Student: The target is a four-helix bundle protein from Clostridia, possibly one domain of it: MSVIKSKRTTSDMEFIANARKLEIYSIQKCVGFPKRYTFYVSQPIANAATRIYEDVKRGNSIYPLNQHEVQLRRDCFIRANAELQSMISQLEVAQELFGIEMDTLRFWVDIIDTEIRLVKAVMKSDRERYKDLP

The starting design is a 93-residue minibinder: GQPRALFNLVRVSNDLDVDDEDDLREFVRALKDFAANDPEAAKELQEILDNAKSKEELHEWILRFLQKRPELAQFARQFKEDVEEYRAEKARQ

Co-folded model of the target and the binder:
């Protein structure tokens, strides 16, 4: 029985779009961080945002035909979620070292939290969607 | 103002189990710390801690508190979704 490639939902598009929003926003804000912290803080945060976007795109590009491929897809989402959690801690470090404007911090954390929940929702949906694959 | 309280609130919100009364009360305490410079918010949150008798009262009173405050909209959306999912799961049992 063919896999449900055509059953992509609006939520699938939403979590990809939000991850892209996170990547762009993170790069834009990190460019403005104090230059002495470019190597130690700015690059790690911007790079994490890029890895998150890449992992959600990789996972989303896998249309599994069996449970092994379901697991390969889920591993991408687990990795993205771990990186999202880590990014909150990286922002805490930046805040302690030189501060982030509160409105910026709220908006940034909102994008991160939104993505954490969207990725979890995709994994929950996948569990039902692919439960009968061989 | 309170970056540390924001980070703590985010952490508590992400780990929140709406079926666990201790988690709900921890969430109210984190909200109170975040709202420390707003005496009306702090008073309302303390009243929730003092007077709520059940998870269902906690759910209702917390959501009402969150929805009144635009700066907490992200937490309101997340909390409402979690409570609705909890209620839907209970209805299926």
């Amino acid at each position: 029985m063919s896999v449900i490639k055509s059953k992509r939902t609006t939520s699938d598009m939403e979590f990809i779009a939000n991850a892209r929003k996170l990547e762009i926003y993170s790069i834009q804000k990190c460019v403005g961080f104090p230059k002495r912290y470019t190597f130690y803080v700015s690059q790690p945060i911007a790079n994490a945002a890029t890895r998150i976007y890449e992992d959600v795109k990789r996972g989303n590009s896998i249309y599994p035909l069996n449970q092994h491929e379901v697991q390969l897809r889920r591993d991408c989402f687990i990795r993205a979620n771990a990186e999202l959690q880590s990014m909150i801690s990286q922002l805490e470090v930046a805040q302690e070292l030189f501060g982030i404007e509160m409105d910026t911090l709220r908006f940034w954390v909102d994008i991160i939290d939104t993505e954490i929940r969207l990725v979890k929702a995709v994994m929950k949906s996948d569990r039902e969607r692919y439960k009968d694959l061989p | 103002g309170q970056p540390r309280a924001l980070f703590n609130l985010v952490r508590v919100s992400n780990d929140l189990d709406v079926d666990d009364e201790d988690d709900l009360r921890e969430f109210v305490r984190a909200l109170k710390d975040f709202a420390a410079n707003d005496p009306e918010a702090a008073k309302e949150l303390q009243e929730i801690l003092d007077n709520a008798k059940s998870k269902e009262e906690l759910h209702e009173w917390i959501l009402r508190f969150l929805q009144k405050r635009p700066e907490l909209a992200q937490f309101a959306r997340q909390f409402k979704e979690d409570v609705e999912e909890y209620r839907a799961e209970k209805a299926r049992q």

Where do they meet?

Tutor: On a helical face of the target, where binder helix 1 covers a largely hydrophobic patch including I88, L91, M102, L105 and V109. Binder helix 5 meets the target's charged D110, R117 and K124. All structures and binding outcomes here are computed, not measured.

Student: Swaps always name binder residues, and their partners are the target's. Take P3A+A73G+Q78H. In helix 1, P3 touches Q95 and M102; the loop residue A73 has no steady partner; Q78 in helix 5 lies against R117.

Tutor: This variant is predicted to bind better and becomes the parent sequence. A3 keeps only Q95, while H78 hydrogen-bonds to D113 and makes a backbone hydrogen bond with R117. Histidine's polar ring may suit this charged patch, but no swap is isolated.

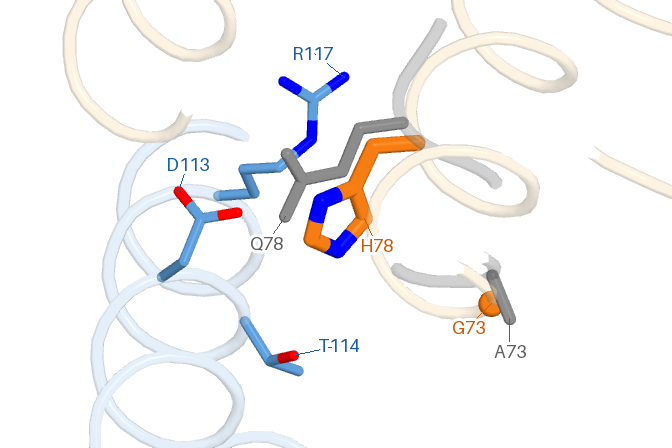
Q78H and A73G with target D113, T114 and R117; old side chains are gray, new ones orange and target residues blue. Each close-up shows one of several predicted models, with close polar atoms joined by dashes; some don't hold up in repeat predictions, and the text doesn't count them.

Student: What about L63I+F75L, in helices 4 and 5? Neither position steadily touches the target.

Tutor: Predicted binding is about the same, so the parent stays. Neither new residue finds a partner, and binder R77 loses its salt bridge to D110.

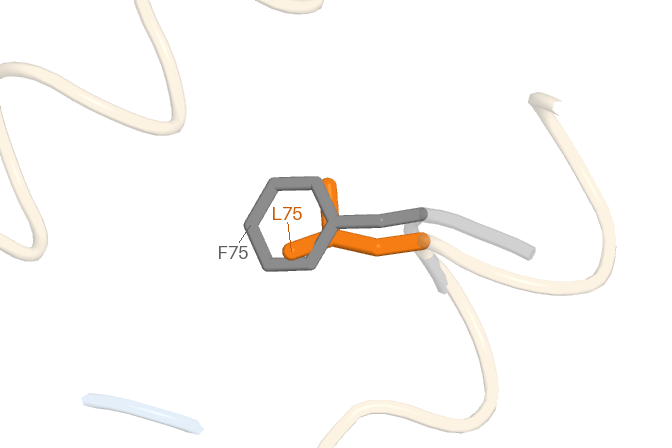
F75L, with no target residue close enough to draw.

Student: And V12I+L45A+R92A, in helices 1, 3 and 5, also without steady contacts?

Tutor: Binding is predicted to change little, and the swaps are dropped. All remain off the interface, though binder Q2 slips from M102.

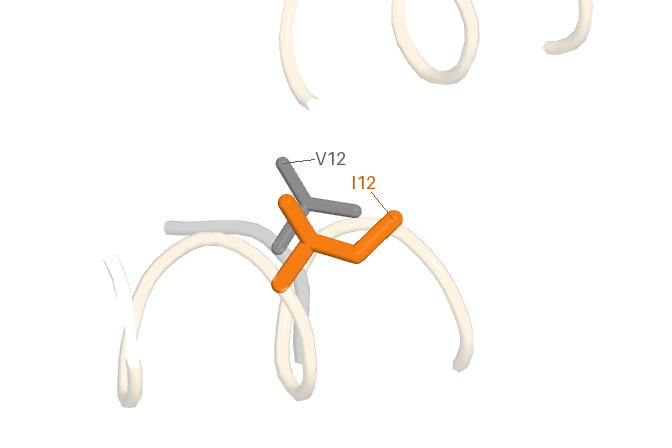
V12I, with no target residue in range.

Student: In S13A+A35F, S13 in helix 1 grazes R117, while A35 in helix 2 has no partner.

Tutor: The prediction is level with the parent, which stands. Neither new residue holds a contact. Binder H78 gains T114 but loses its backbone bond to R117, and binder E81 pairs with R117, so the changes may cancel.

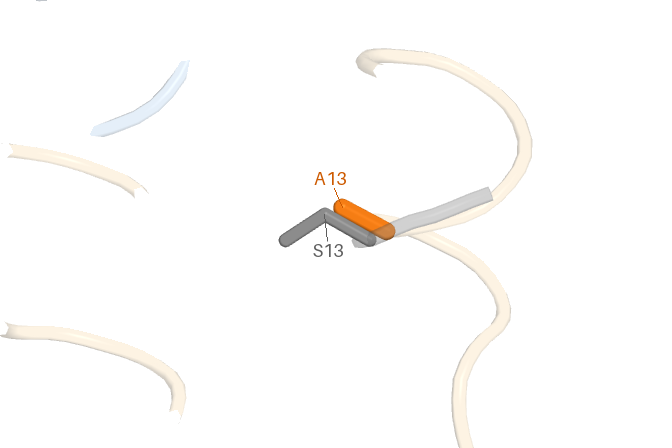
S13A, shown without any nearby target residue.

Student: How does F34A+R77K fare? F34 in helix 2 rests on M102, and R77 in helix 5 forms a salt bridge with D110.

Tutor: It is predicted to bind about as well and is not kept. Both contacts vanish, suggesting that neither is essential in this parent.

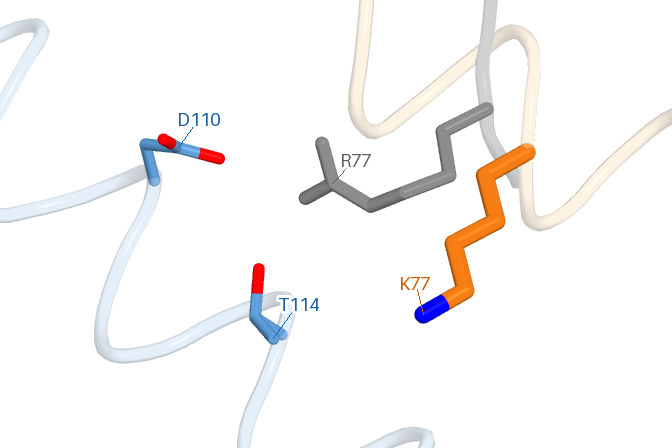
R77K with target D110 and T114.

Student: Consider L6K+Q74N+E85A. L6 in helix 1 nestles against M102, L105 and R106. In helix 5, Q74 touches D110 and E85 pairs with K124.

Tutor: This one is predicted to bind worse, in a different pose, and is discarded. K6 retains only M102, N74 meets M102 and hydrogen-bonds to D103 and R106, and A85 loses the salt bridge. A charge on the hydrophobic patch could be responsible, though the other swaps may contribute.

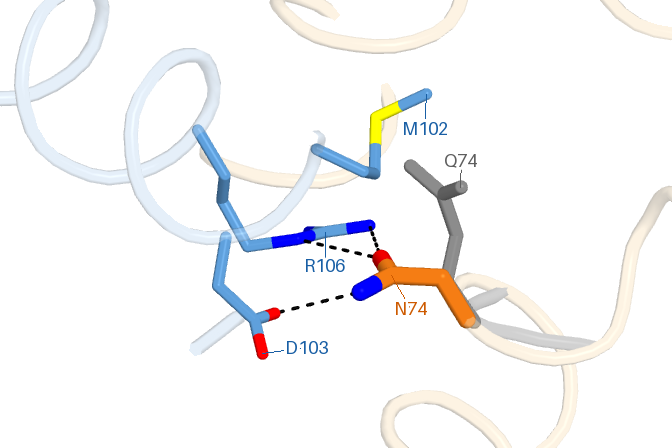
Q74N with target M102, D103 and R106, the old binder laid onto the new pose.

Student: What of N14Q+F75L? N14 in helix 1 hydrogen-bonds to D113, and F75 has no steady contact.

Tutor: The pair is predicted to bind better, making it the parent sequence. Q14 bonds to both Q85 and D113, and L75 brushes D110. Binder S13 now hydrogen-bonds to R117, R77 switches from D110 to E14, and H78 leaves D113. Glutamine's extra reach plausibly helps, since the earlier variant with F75L showed no gain, but neither swap appears alone.

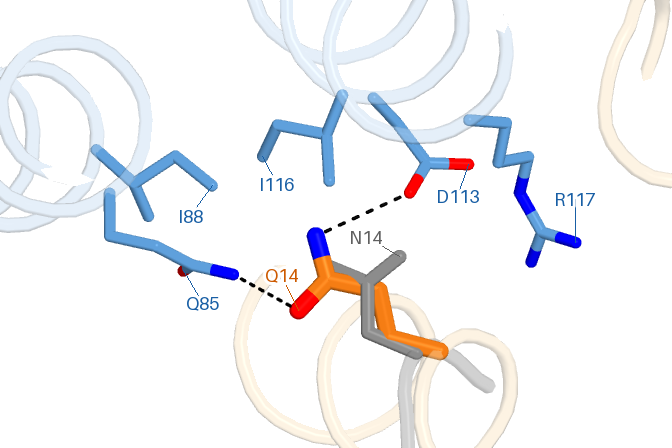
N14Q with target Q85, I88, D113, I116 and R117.

Student: In A3I+L6I+Q14T, A3 touches Q95, L6 covers M102, L105 and R106, and Q14 bridges Q85 and D113.

Tutor: Predicted binding is far worse, so the parent remains. No reliable pose emerges from which to read contacts. All the new residues are beta-branched, which may strain helix 1, and threonine probably lacks glutamine's reach.

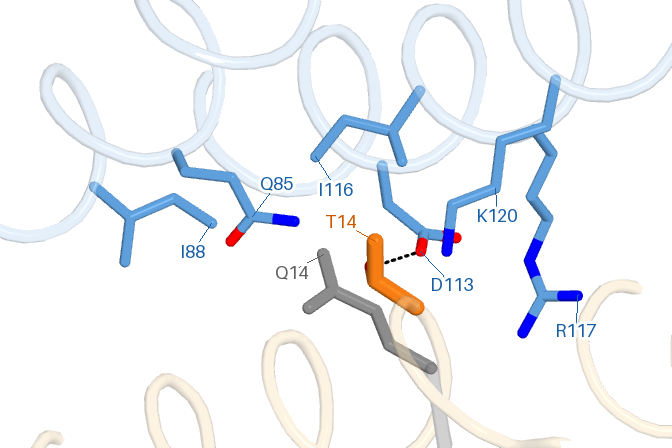
Q14T with target Q85, I88, D113, I116, R117 and K120.

Student: And F7H+G73K? F7 in helix 1 sits among I88, L91, E92, Q95 and L105; G73 has no partner.

Tutor: It is predicted to bind far worse, with no trustworthy placement, and is rejected. A smaller, polar ring likely fills that mostly nonpolar site poorly, although losing the loop's flexible glycine could also matter.

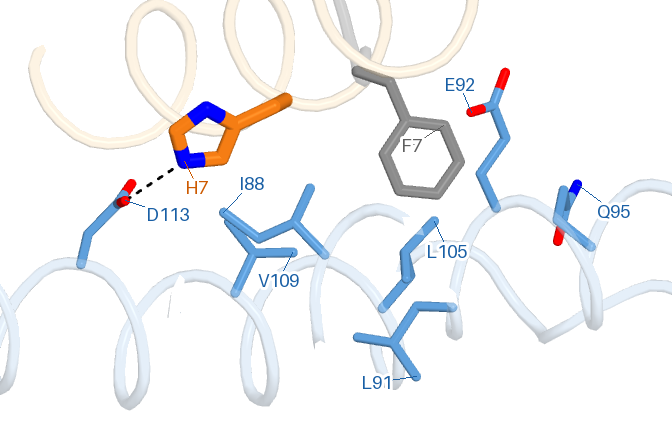
F7H with target I88, L91, E92, Q95, L105, V109 and D113.

Student: What does F34V do, given that F34 rests on M102?

Tutor: The variant is predicted to bind worse and is set aside. V34 loses M102, and binder S13's backbone bond to R117 and R77's bridge to E14 also go. Alanine was tolerated here alongside R77K in an earlier parent, so lost contact alone is an incomplete explanation; valine's branching may disturb helix 2.

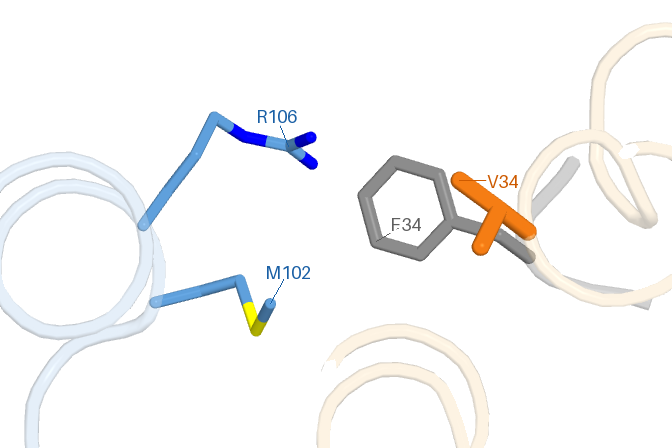
F34V with target M102 and R106.

Student: Take Q2F+L6Q+F7G, all in helix 1. Q2 touches M102, L6 meets M102, L105 and R106, and F7 occupies the site around L91.

Tutor: Binding is predicted to be far worse, and the parent holds. The pose is too uncertain to describe. Making position 6 polar and removing F7's ring presumably strips away much of the hydrophobic surface.

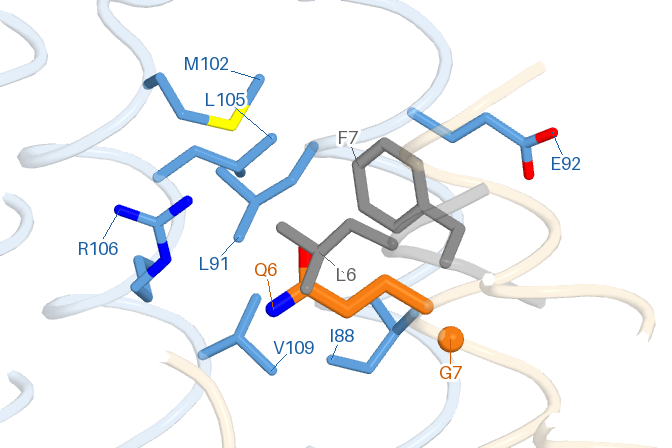
F7G and L6Q with target I88, L91, E92, M102, L105, R106 and V109.

Student: What about L6W alone, at that spot against M102, L105 and R106?

Tutor: Predicted binding is essentially unchanged, so leucine stays. W6 keeps M102 and R106 but trades L105 for V109, which binder F7 also reaches. There seems to be room for a larger hydrophobic group, without benefit.

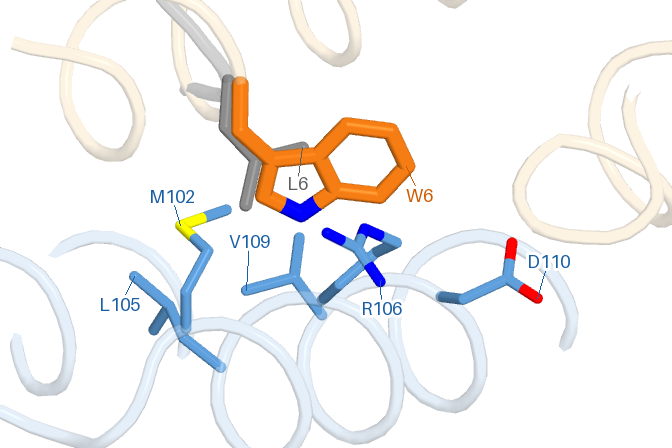
L6W with target M102, L105, R106, V109 and D110.

Student: And L63I alone? L63 in helix 4 has no steady target contact.

Tutor: It is predicted to bind far better and becomes the parent sequence. I63 has no partner either, so the contacts don't explain this. It might adjust the binder's internal packing. Alongside F75L in an earlier parent it brought no gain, so the effect appears to depend on context.

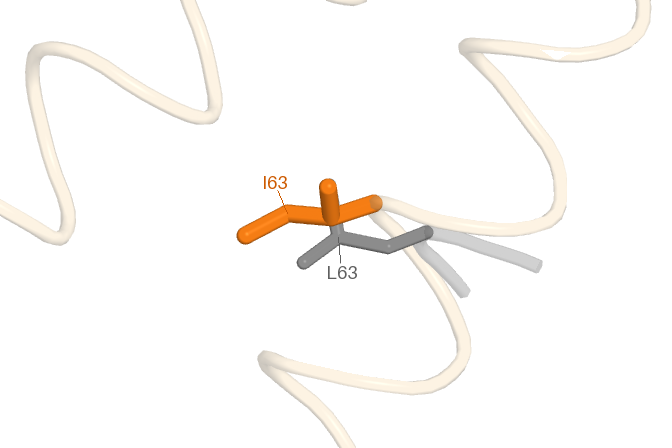
L63I, with no target residue near enough to show.

Student: In L6N+R77V+E85Q, L6 now contacts M102, L105, R106 and V109, while R77 pairs with E14 and E85 with K124.

Tutor: The variant is predicted to bind far worse and is dropped. No dependable pose is found. A short polar residue on the hydrophobic patch and the removal of the salt-bridging charges are both plausible causes.

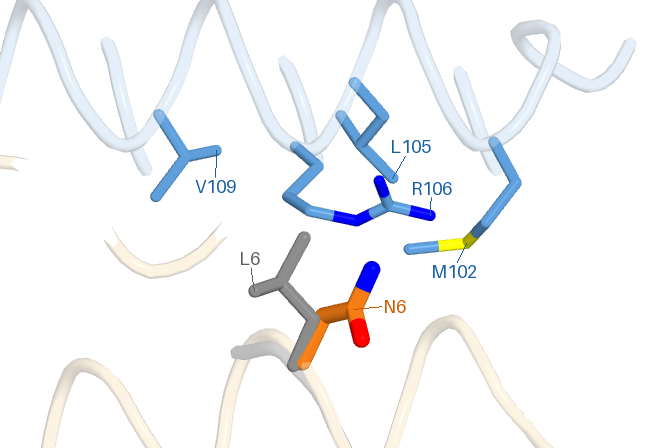
L6N with target M102, L105, R106 and V109, the variant laid onto the earlier design's pose.

Student: How about V10A+L72I? V10 in helix 1 leans on V109 and D113; the loop residue L72 skims D110.

Tutor: Far worse binding is predicted, leaving the parent in place. A10 only grazes its partners and I72 has none. Binder Q74 loses D110, while R77 returns to it from E14. Despite added contacts from binder F7 and L75, alanine may leave a gap over V109, or the loop swap may displace helix 5.

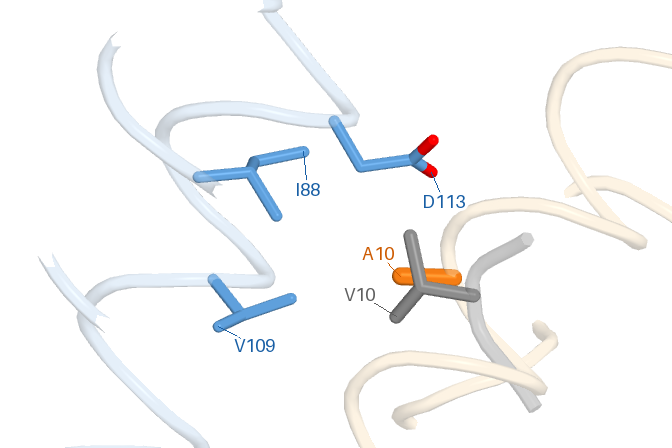
V10A with target I88, V109 and D113.

Student: In Q74L+H78L, Q74 touches D110 and shares a backbone hydrogen bond with it. H78 hydrogen-bonds to T114 and lies against R117.

Tutor: This pair is predicted to bind far worse and is not adopted. L74 touches D110 and T114, and L78 touches R117, but the hydrogen bonds disappear and binder V10 loses D113. Leucines probably cover these polar groups without satisfying them.

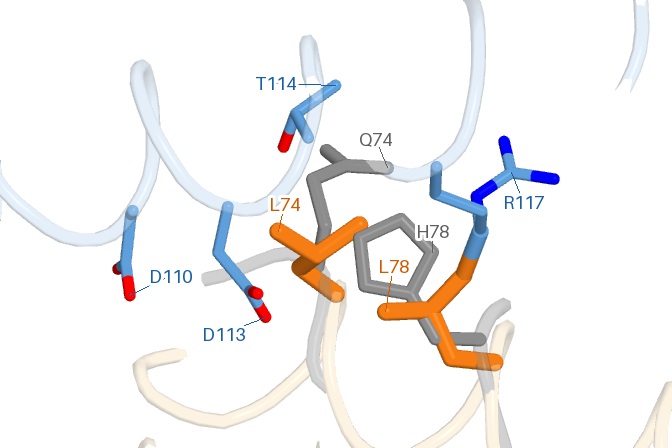
H78L and Q74L with target D110, D113, T114 and R117.

Student: What happens with E85Y, where E85 forms a salt bridge with K124?

Tutor: The predicted binding is much the same, and glutamate stays. Y85 lies along K124 and hydrogen-bonds to it, apparently making up for the lost charge pair.

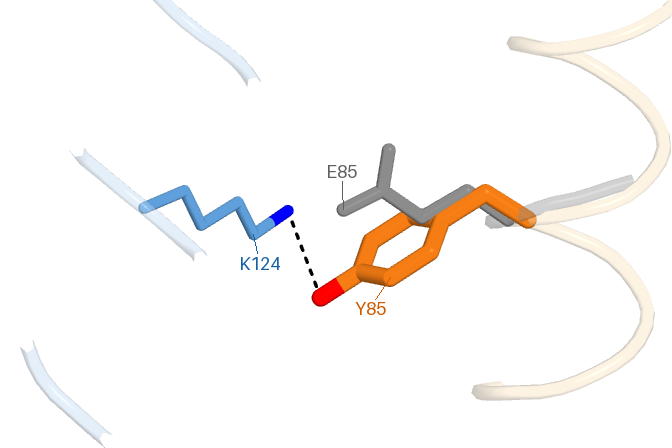
E85Y with target K124.

Student: Consider Q2L+V10T+Q14N. Q2 touches M102, V10 meets V109 and D113, and Q14 bonds to Q85 and D113.

Tutor: It is predicted to bind far worse, so the parent is retained. L2 keeps M102 and T10 keeps only V109. N14 bonds to D113 and touches I116 but misses Q85, and binder Q74 loses its backbone bond. Both the shorter amide and a hydroxyl beside V109 may be costly.

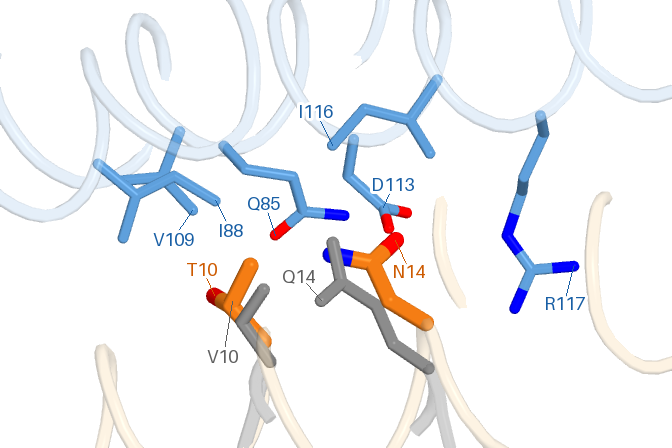
Q14N and V10T with target Q85, I88, V109, D113, I116 and R117.

Student: And S13L+Q14N? S13 has side-chain and backbone hydrogen bonds with R117, and Q14 spans Q85 and D113.

Tutor: Predicted binding is far worse, and these swaps are discarded. L13 keeps just the backbone bond, and N14 merely touches I116. Binder H78 shifts its bond from T114 to D113, and Q74 loses its backbone bond. The polar network seems to loosen, with neither swap singled out.

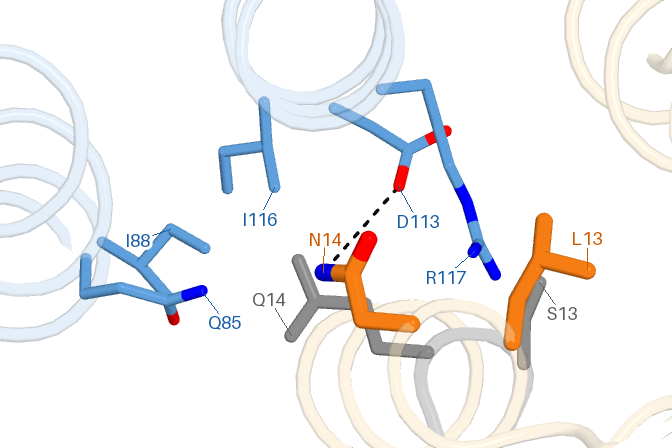
Q14N and S13L with target Q85, I88, D113, I116 and R117.

Student: Which design comes out best overall?

Tutor: The one carrying P3A+N14Q+L63I+A73G+F75L+Q78H. It is predicted to bind far better than the start, with a confidently modelled interface: GQARALFNLVRVSQDLDVDDEDDLREFVRALKDFAANDPEAAKELQEILDNAKSKEELHEWIIRFLQKRPELGQLARHFKEDVEEYRAEKARQ

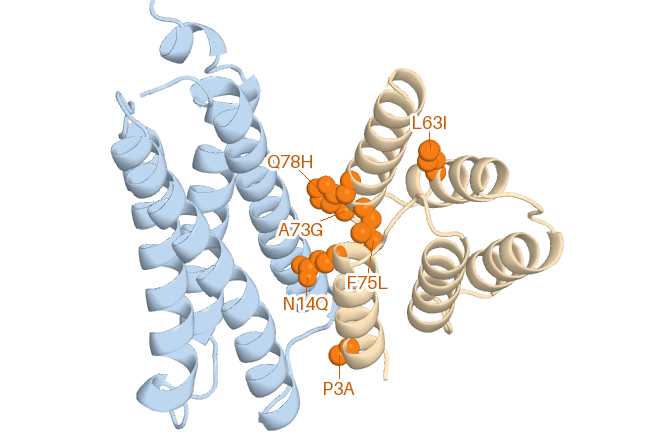
The final complex, with the target pale blue, the binder pale orange and side chains differing from the start as orange spheres.

Student: So what does this target want from a binder?

Tutor: The predictions favor a hydrophobic face on binder helix 1: leucine or tryptophan at 6 against M102, phenylalanine at 7 among I88, L91 and L105, and valine at 10 over V109. Beside it they favor hydrogen bonders: S13 for R117, Q14 for Q85 and D113, Q74 for D110 and H78 for T114. Farther along, binder D82 pairs with R117, and glutamate or tyrosine at 85 suits K124. Behind the interface, isoleucine is favored at 63 in this background.

They disfavor polar or undersized residues at 6, 7 and 10, shorter ones at 14, valine at 34, and leucines at 13, 74 and 78. Apart from F34V, those warnings rest on combined swaps, so they apply more firmly to the pattern than to any single residue.